# Minibinder variants against a Chloroflexota virulence factor domain-containing protein

The target is a virulence factor domain-containing protein from Chloroflexota.

Target sequence: MAKYRIMYWKHIPQSFTVEGDGRKVKKELSQKIQNKIDAYAMAIGATSTSDYAKEYKRGDWIERDGSPEEVADALLAELEVEFAKIEIPKRDKEAV

Starting binder: SKRKKIKKIAKFLEEVFIKSIGKKMSKKQIKIVKSKLNEVKKYVEKNKKDNELHKQLGLTIISFNDGDQEEAIDAGLDFLKRYQ

Co-folded model of the target and the binder:
Amino acid sequence: MAKYRIMYWKHIPQSFTVEGDGRKVKKELSQKIQNKIDAYAMAIGATSTSDYAKEYKRGDWIERDGSPEEVADALLAELEVEFAKIEIPKRDKEAV
Amino acid sequence: SKRKKIKKIAKFLEEVFIKSIGKKMSKKQIKIVKSKLNEVKKYVEKNKKDNELHKQLGLTIISFNDGDQEEAIDAGLDFLKRYQ
């Protein structure tokens, strides 16, 4: 039995931590997802440290069967698929 | 120079973060770290366009504000590694 907690920027997962068996596994989502967060922030004109900070949201701890490593690998794969189609707000990034 | 001042602050933060791994920081230490992070934030917002740097610093700050010291130190060391 492990538990995990996802760190979001707005609704987009950026990273997560899995705990179990006295161990911690931390994963960041792929560069593709990180680039989508960057594009989202640019589209809404919110790219300062303060702007990034205010949109971080820590999810609740959720239990999941498996070793921390098994849960981390599965969760990463699931999140990458689920958020591959993130819709970026209407463009106009030249305004930024 | 302001760049030299911020470099010294970054070195101070790195030392504090490394020494604090596995140890609970006092309220006084947290207050000092938050103050120094604010100075670094002002400089970074004015002088750096690296989105990843802003994200890492933002995560560091919010994690200290939320009282999640372990995450704050992890994010803070990542920020300092990229900054330097």
């Amino acid at each position: 039995m492990a538990k995990y907690r996802i760190m979001y920027w707005k609704h987009i997962p950026q990273s997560f931590t899995v705990e179990g068996d006295g161990r911690k596994v931390k994963k960041e989502l792929s560069q593709k997802i990180q680039n989508k967060i960057d594009a989202y922030a640019m589209a809404i004109g919110a790219t300062s440290t303060s702007d990034y900070a205010k949109e971080y949201k820590r999810g609740d701890w959720i239990e999941r069967d498996g070793s921390p490593e098994e849960v981390a690998d599965a969760l990463l794969a699931e999140l990458e698929v689920e958020f591959a189609k993130i819709e970026i707000p209407k463009r106009d990034k030249e305004a930024v | 120079s302001k760049r030299k001042k911020i470099k010294k602050i970054a070195k101070f933060l790195e030392e504090v973060f490394i020494k604090s791994i596995g140890k609970k920081m006092s309220k006084k230490q947290i207050k000092i770290v938050k103050s120094k992070l604010n100075e670094v934030k002002k400089y970074v917002e004015k002088n750096k366009k690296d989105n990843e740097l802003h994200k890492q610093l933002g995560l560091t700050i919010i994690s200290f504000n939320d009282g999640d010291q372990e995450e704050a130190i992890d994010a803070g060391l990542d920020f300092l590694k990229r900054y330097q």

However plausible they seem, all structures and binding effects here are computed predictions, not measurements.

## 1. K55R

Q: Does the binder mutation K55R leave binding intact?

A: Yes, predicted binding is essentially untouched. On binder helix 3, K55 forms a salt bridge with target D38, rests against target Y52 and hydrogen-bonds through its backbone to target Y56. Arginine keeps these contacts and adds a hydrogen bond to target Q34, without evident benefit. The starting design remains the incumbent, the best so far and the basis for the next variant.

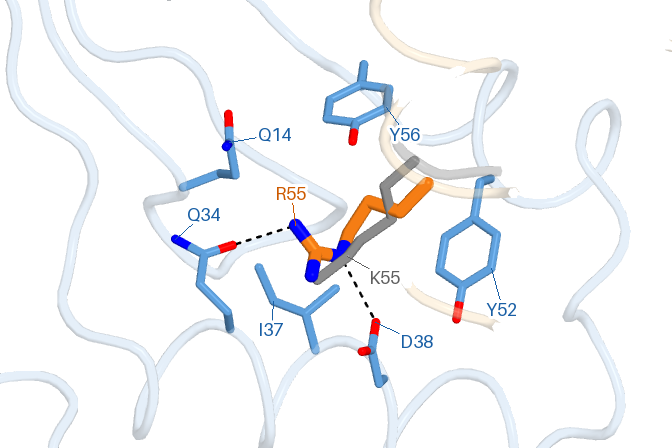
K55R beside target Q34, D38, Y52 and Y56, with the old side chain gray, the new one orange and target residues blue. Dashes in these pictures mark polar contacts in a single prediction; the text counts only contacts that most of the models share.

## 2. K55F

Q: Could K55F weaken the interaction with the target?

A: Yes, it is predicted to weaken it greatly. Phenylalanine has no charge to pair with target D38, a likely cause, though the variant cannot be placed reliably on the target. K55 stays.

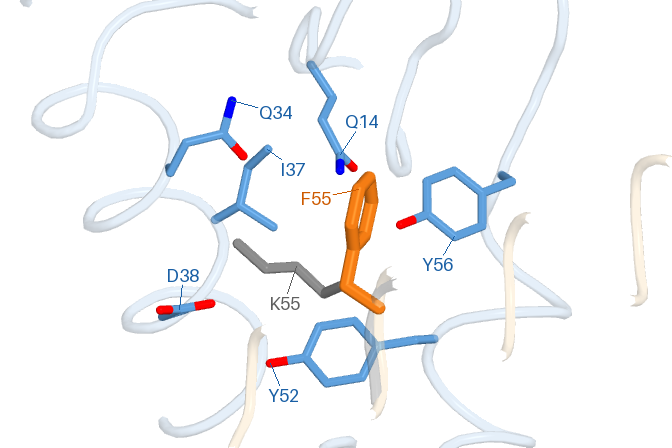
K55F, laid onto the incumbent's pose, near target Q34, D38 and Y52.

## 3. K41R and D78K

Q: How should the K41R, D78K variant be ranked against the incumbent in binding the target?

A: Above it, by prediction. On helix 4, D78K turns a like-charge encounter with target E28 into a salt bridge, although binder D74 now approaches that same acid. On helix 2, K41R keeps contact with target T49 but loses a hydrogen bond to target S50. Binder I62 also gains contact with target A53. The charge reversal is a plausible explanation, but neither mutation is tested alone. Both carry forward.

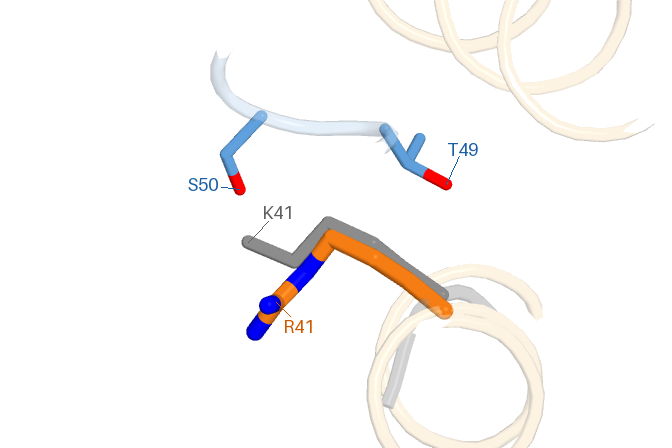
K41R beside target T49 and S50.

## 4. K55Y and D68W

Q: Is binding to the target preserved in the K55Y, D68W variant?

A: No, predicted binding is sharply reduced. In the incumbent, K55 pairs with target D38, and loop residue D68 with target R58. Uncharged aromatics can form neither salt bridge, but the variant's placement is uncertain and the two effects cannot be separated. Neither mutation is kept.

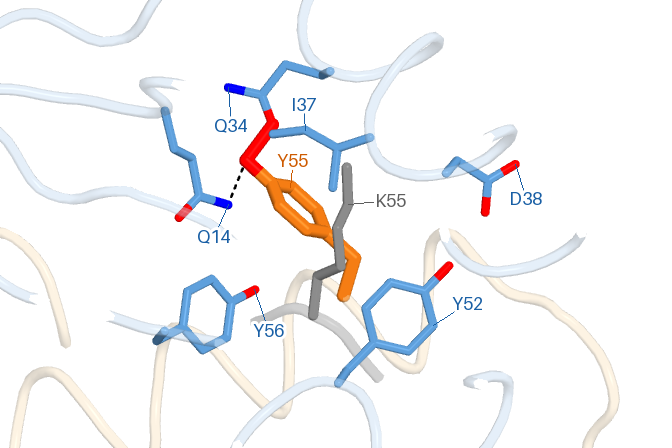
K55Y among target Q34, I37, D38 and Y52.

## 5. E70K

Q: Does E70K leave binding intact?

A: No, it severely impairs computed binding. E70, on helix 4, forms a salt bridge with target K24. Lysine presumably replaces attraction with repulsion, although no dependable bound structure emerges to show this. E70 is retained.

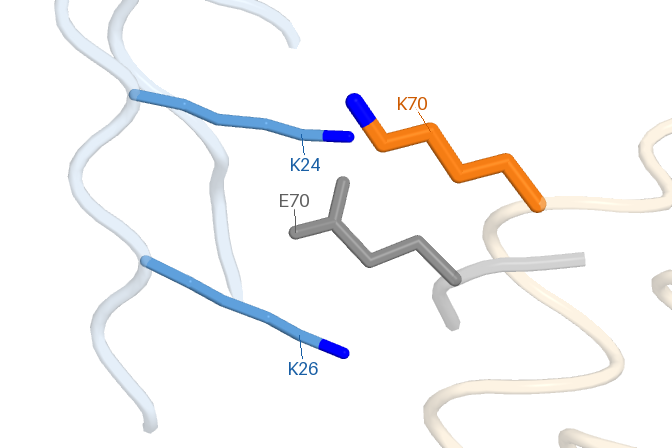
E70K near target K24 and K26.

## 6. N51A

Q: Could N51A weaken the interaction with the target?

A: Yes, it is expected to weaken it. N51, on helix 3, lies against target T47, whereas alanine only grazes target D38 and Y52. Binder I62 also loses contact with target A53. The smaller side chain probably fills this spot less well, and N51 stays.

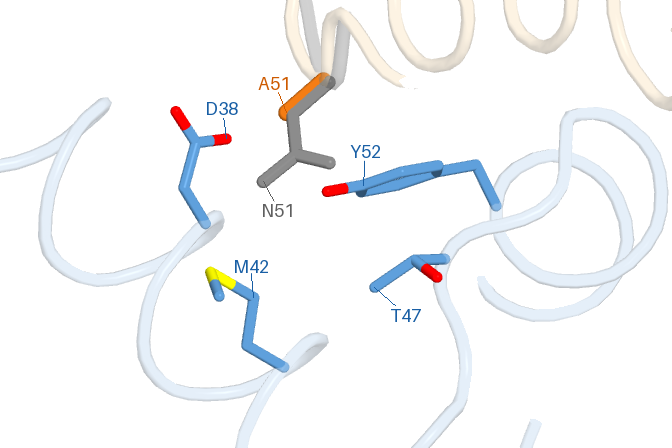
N51A with target D38, M42, T47 and Y52.

## 7. Q56Y

Q: How should the Q56Y variant rank against the incumbent in binding the target?

A: Above it in predicted binding. Binder Q56, on helix 3, has no consistent partner, while tyrosine both leans on target E28 and hydrogen-bonds to it. Its long, rigid, hydroxyl-tipped side chain seems suited to spanning this gap. Binder N51 also gains contact with target D38 and M42, and binder D74 no longer sits close to target E28. Q56Y carries forward.

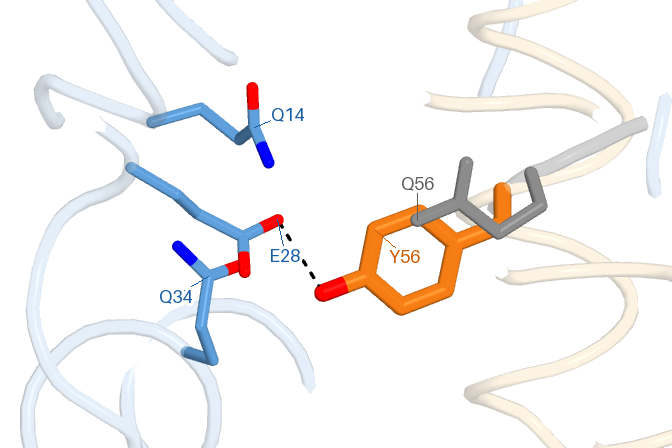
Binder Q56Y beside target Q14, E28 and Q34.

## 8. H54N and E71I

Q: Is binding preserved in the H54N, E71I variant?

A: No, modelled binding falls steeply. H54, on helix 3, nestles against target T47, S48, T49 and Y52 and hydrogen-bonds to that T49. E71, on helix 4, pairs with target R58. A shorter side chain at 54, the lost charge at 71, or both could be responsible; the variant's own contacts are uncertain. The incumbent stands.

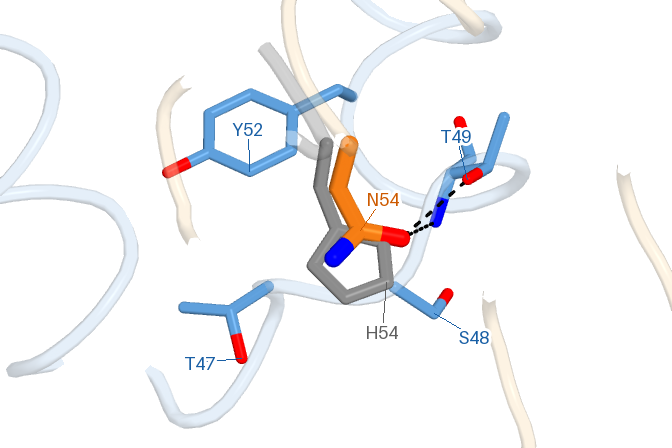
H54N near target T47, S48, T49 and Y52.

## 9. H54Q

Q: Does H54Q leave binding intact?

A: No, it is predicted to impair binding badly. Glutamine keeps the hydrogen bonds to target T49 and the contact with target Y52, but loses histidine's close fit along target T47, S48 and T49. Binder N51 and I62 also lose touch with target Y52 and A53, respectively. Hydrogen bonding alone appears insufficient without the ring's shape. H54 stays.

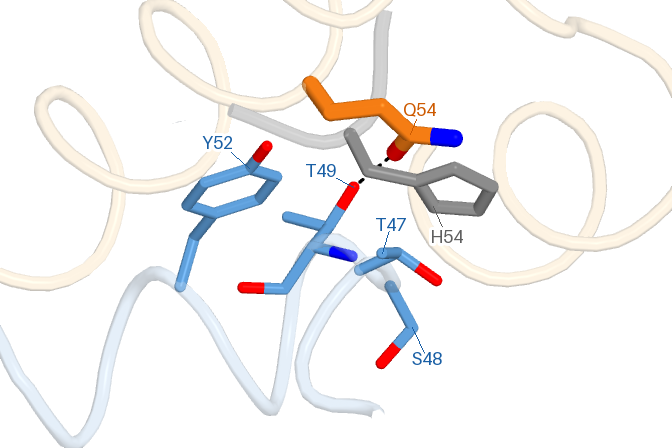
H54Q beside target T47, S48, T49 and Y52.

## 10. K55R

Q: Could K55R, now made alongside binder R41, Y56 and K78, weaken the interaction?

A: Unlikely; it is predicted to strengthen it greatly. Arginine preserves lysine's links to target D38, Y52 and Y56. It still hydrogen-bonds to target Q34 and now lies against it, while giving up that residue's backbone and target I37. Binder E52 is no longer near the like-charged target D38, though binder N51 loses contact with target T47 and Y52.

These shifts do not clearly explain so large a gain. The same mutation is neutral in variant 1, so its value apparently depends on the mutations adopted since. This variant becomes the incumbent.

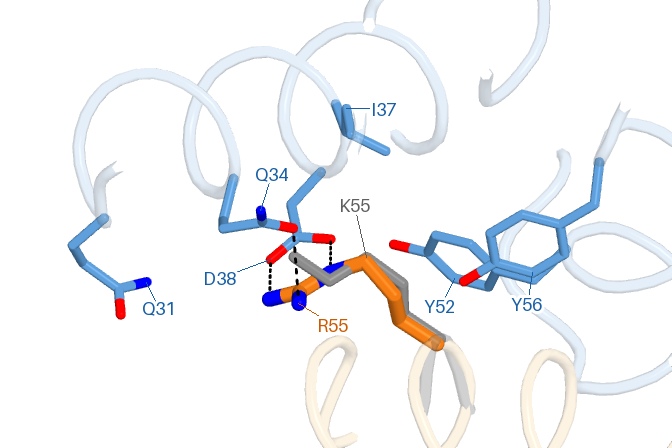
K55R among target Q34, I37, D38, Y52 and Y56.

## 11. K49A

Q: Where should the K49A variant rank against the incumbent?

A: Below it in computed binding. Neither lysine nor alanine at this binder loop position makes lasting contact with the target, and binder N51 and H54 even regain contact with target Y52 and T47, respectively. The contacts do not explain the decline. K49 is kept.

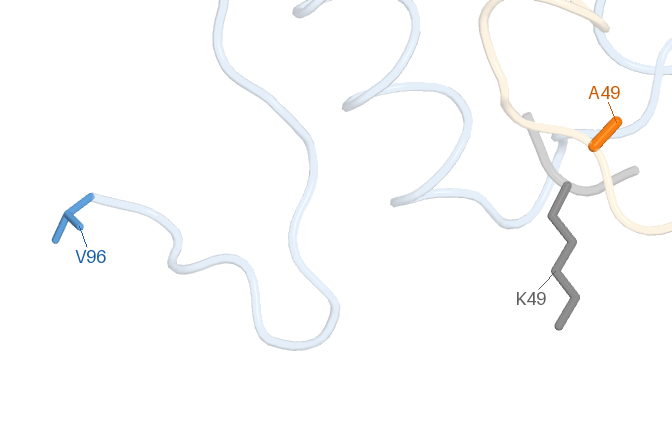
K49A with target V96.

## 12. R55F

Q: Is binding to the target preserved in the R55F variant?

A: No, it is predicted to be much reduced. Phenylalanine can supply neither arginine's salt bridge to target D38 nor its hydrogen bond to target Q34. As in variant 2, no trustworthy bound arrangement results, and the lost charge is a likely reason. R55 stays.

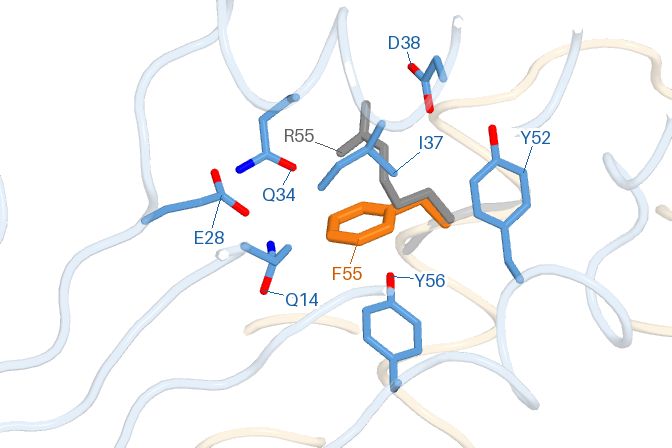
R55F, laid onto the incumbent's pose, near target Q34, D38 and Y52.

## 13. E52S and R55Y

Q: Do E52S and R55Y together leave binding intact?

A: No, they heavily impair predicted binding. On helix 3, E52 only brushes target Q31 and D38, and serine only the latter. Tyrosine at 55 fits against target Q14, Q34, I37 and Y52 and hydrogen-bonds to Q14 instead of Q34, but the salt bridge to target D38 is gone. Binder L59 also loses target M7. The missing charge fits the other results at 55, though E52S may contribute. Neither mutation is kept.

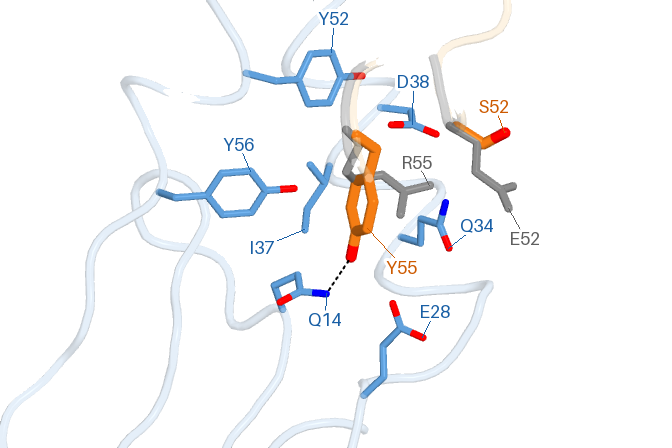
R55Y and E52S near target Q14, Q34, I37, D38 and Y52.

## 14. H54L

Q: Could H54L weaken the interaction with the target?

A: Yes, a large loss is predicted. Leucine still touches target S48 and Y52 but loses both packing and hydrogen bonding with target T49. The hydrogen bond from binder E45 to the target S50 side chain also disappears. Together with H54Q, this suggests that the site needs histidine's polarity as well as its shape. H54 remains.

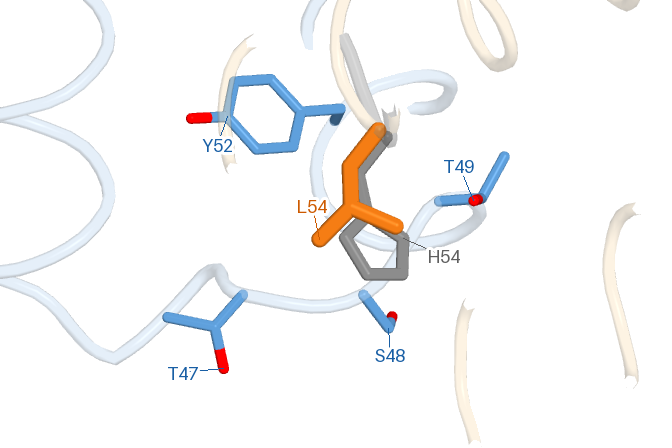
H54L beside target T47, S48, T49 and Y52.

## 15. R55G

Q: How should the R55G variant be ranked against the incumbent?

A: Far below it in predicted binding. Glycine removes the side chain that engages target Q34, D38 and Y52, and may also loosen binder helix 3. The variant has no well-defined placement, so both reasons are inferences. The incumbent is unchanged.

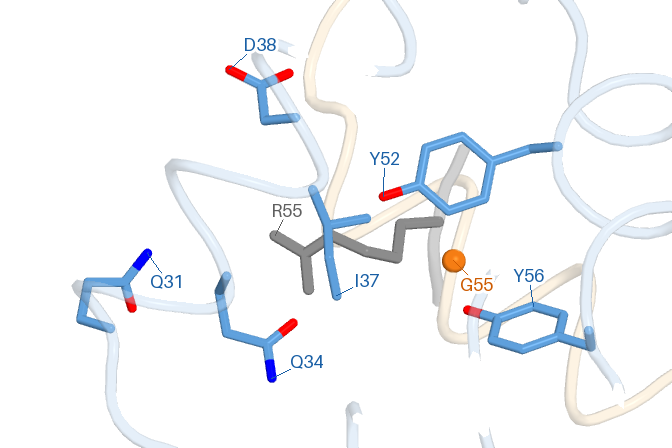
R55G near target Q34, D38, Y52 and Y56.

## 16. H54L and L57T

Q: Is binding preserved in the H54L, L57T variant?

A: No, computed binding drops sharply. Both helix 3 residues rest on target T49 in the incumbent, whereas the variant cannot be positioned with confidence. H54L is already very damaging alone, so the effect of L57T remains unknown. Neither is adopted.

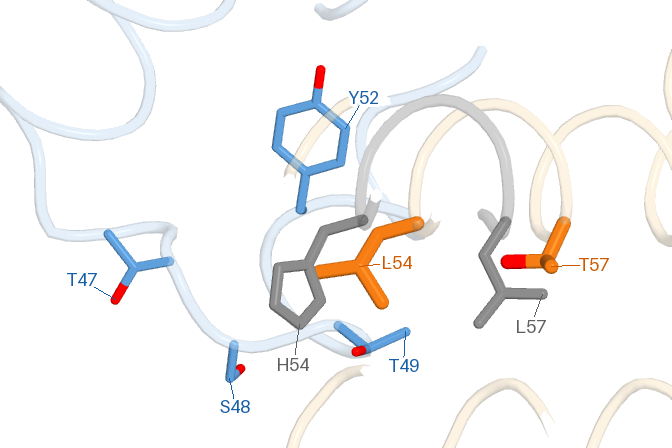
H54L and L57T with target T47, S48, T49 and Y52.

## What this target wants from a binder

The best design overall is variant 10, carrying K41R, K55R, Q56Y and D78K. It ranks far above the start in predicted binding, and its interface is modelled with confidence.

Final binder: SKRKKIKKIAKFLEEVFIKSIGKKMSKKQIKIVKSKLNEVRKYVEKNKKDNELHRYLGLTIISFNDGDQEEAIDAGLKFLKRYQ

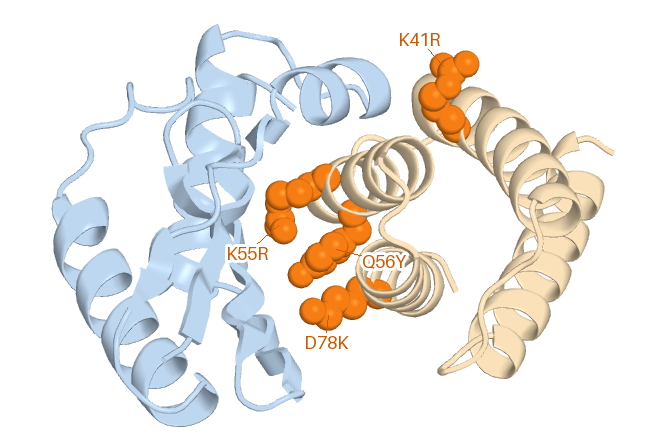
The final complex, with the target pale blue, the binder pale orange and the side chains that differ from the start as orange spheres.

The predictions favor an interface centered on binder helix 3. Position 54 wants histidine, which both fits against target T49 and hydrogen-bonds to it. Position 55 wants a long, positive side chain facing target D38, preferably arginine once the other mutations are present. Tyrosine at 56 reaches target E28, and asparagine outranks alanine at 51. Binder L57, L59 and I62 add nonpolar contact with target T49, M7, A53 and Y56, while binder E45 hydrogen-bonds to target T49 and S50, though none of these binder positions is tested alone.

On helix 4, the predictions favor complementary charges: an acid at 70 facing target K24 and, less certainly, an acid at 71 facing target R58 and lysine at 78 facing target E28. They disfavor aromatics or glycine at binder position 55, glutamine or leucine at 54, a charge reversal at 70, and alanine at 49, even though that loop position has no steady partner on the target.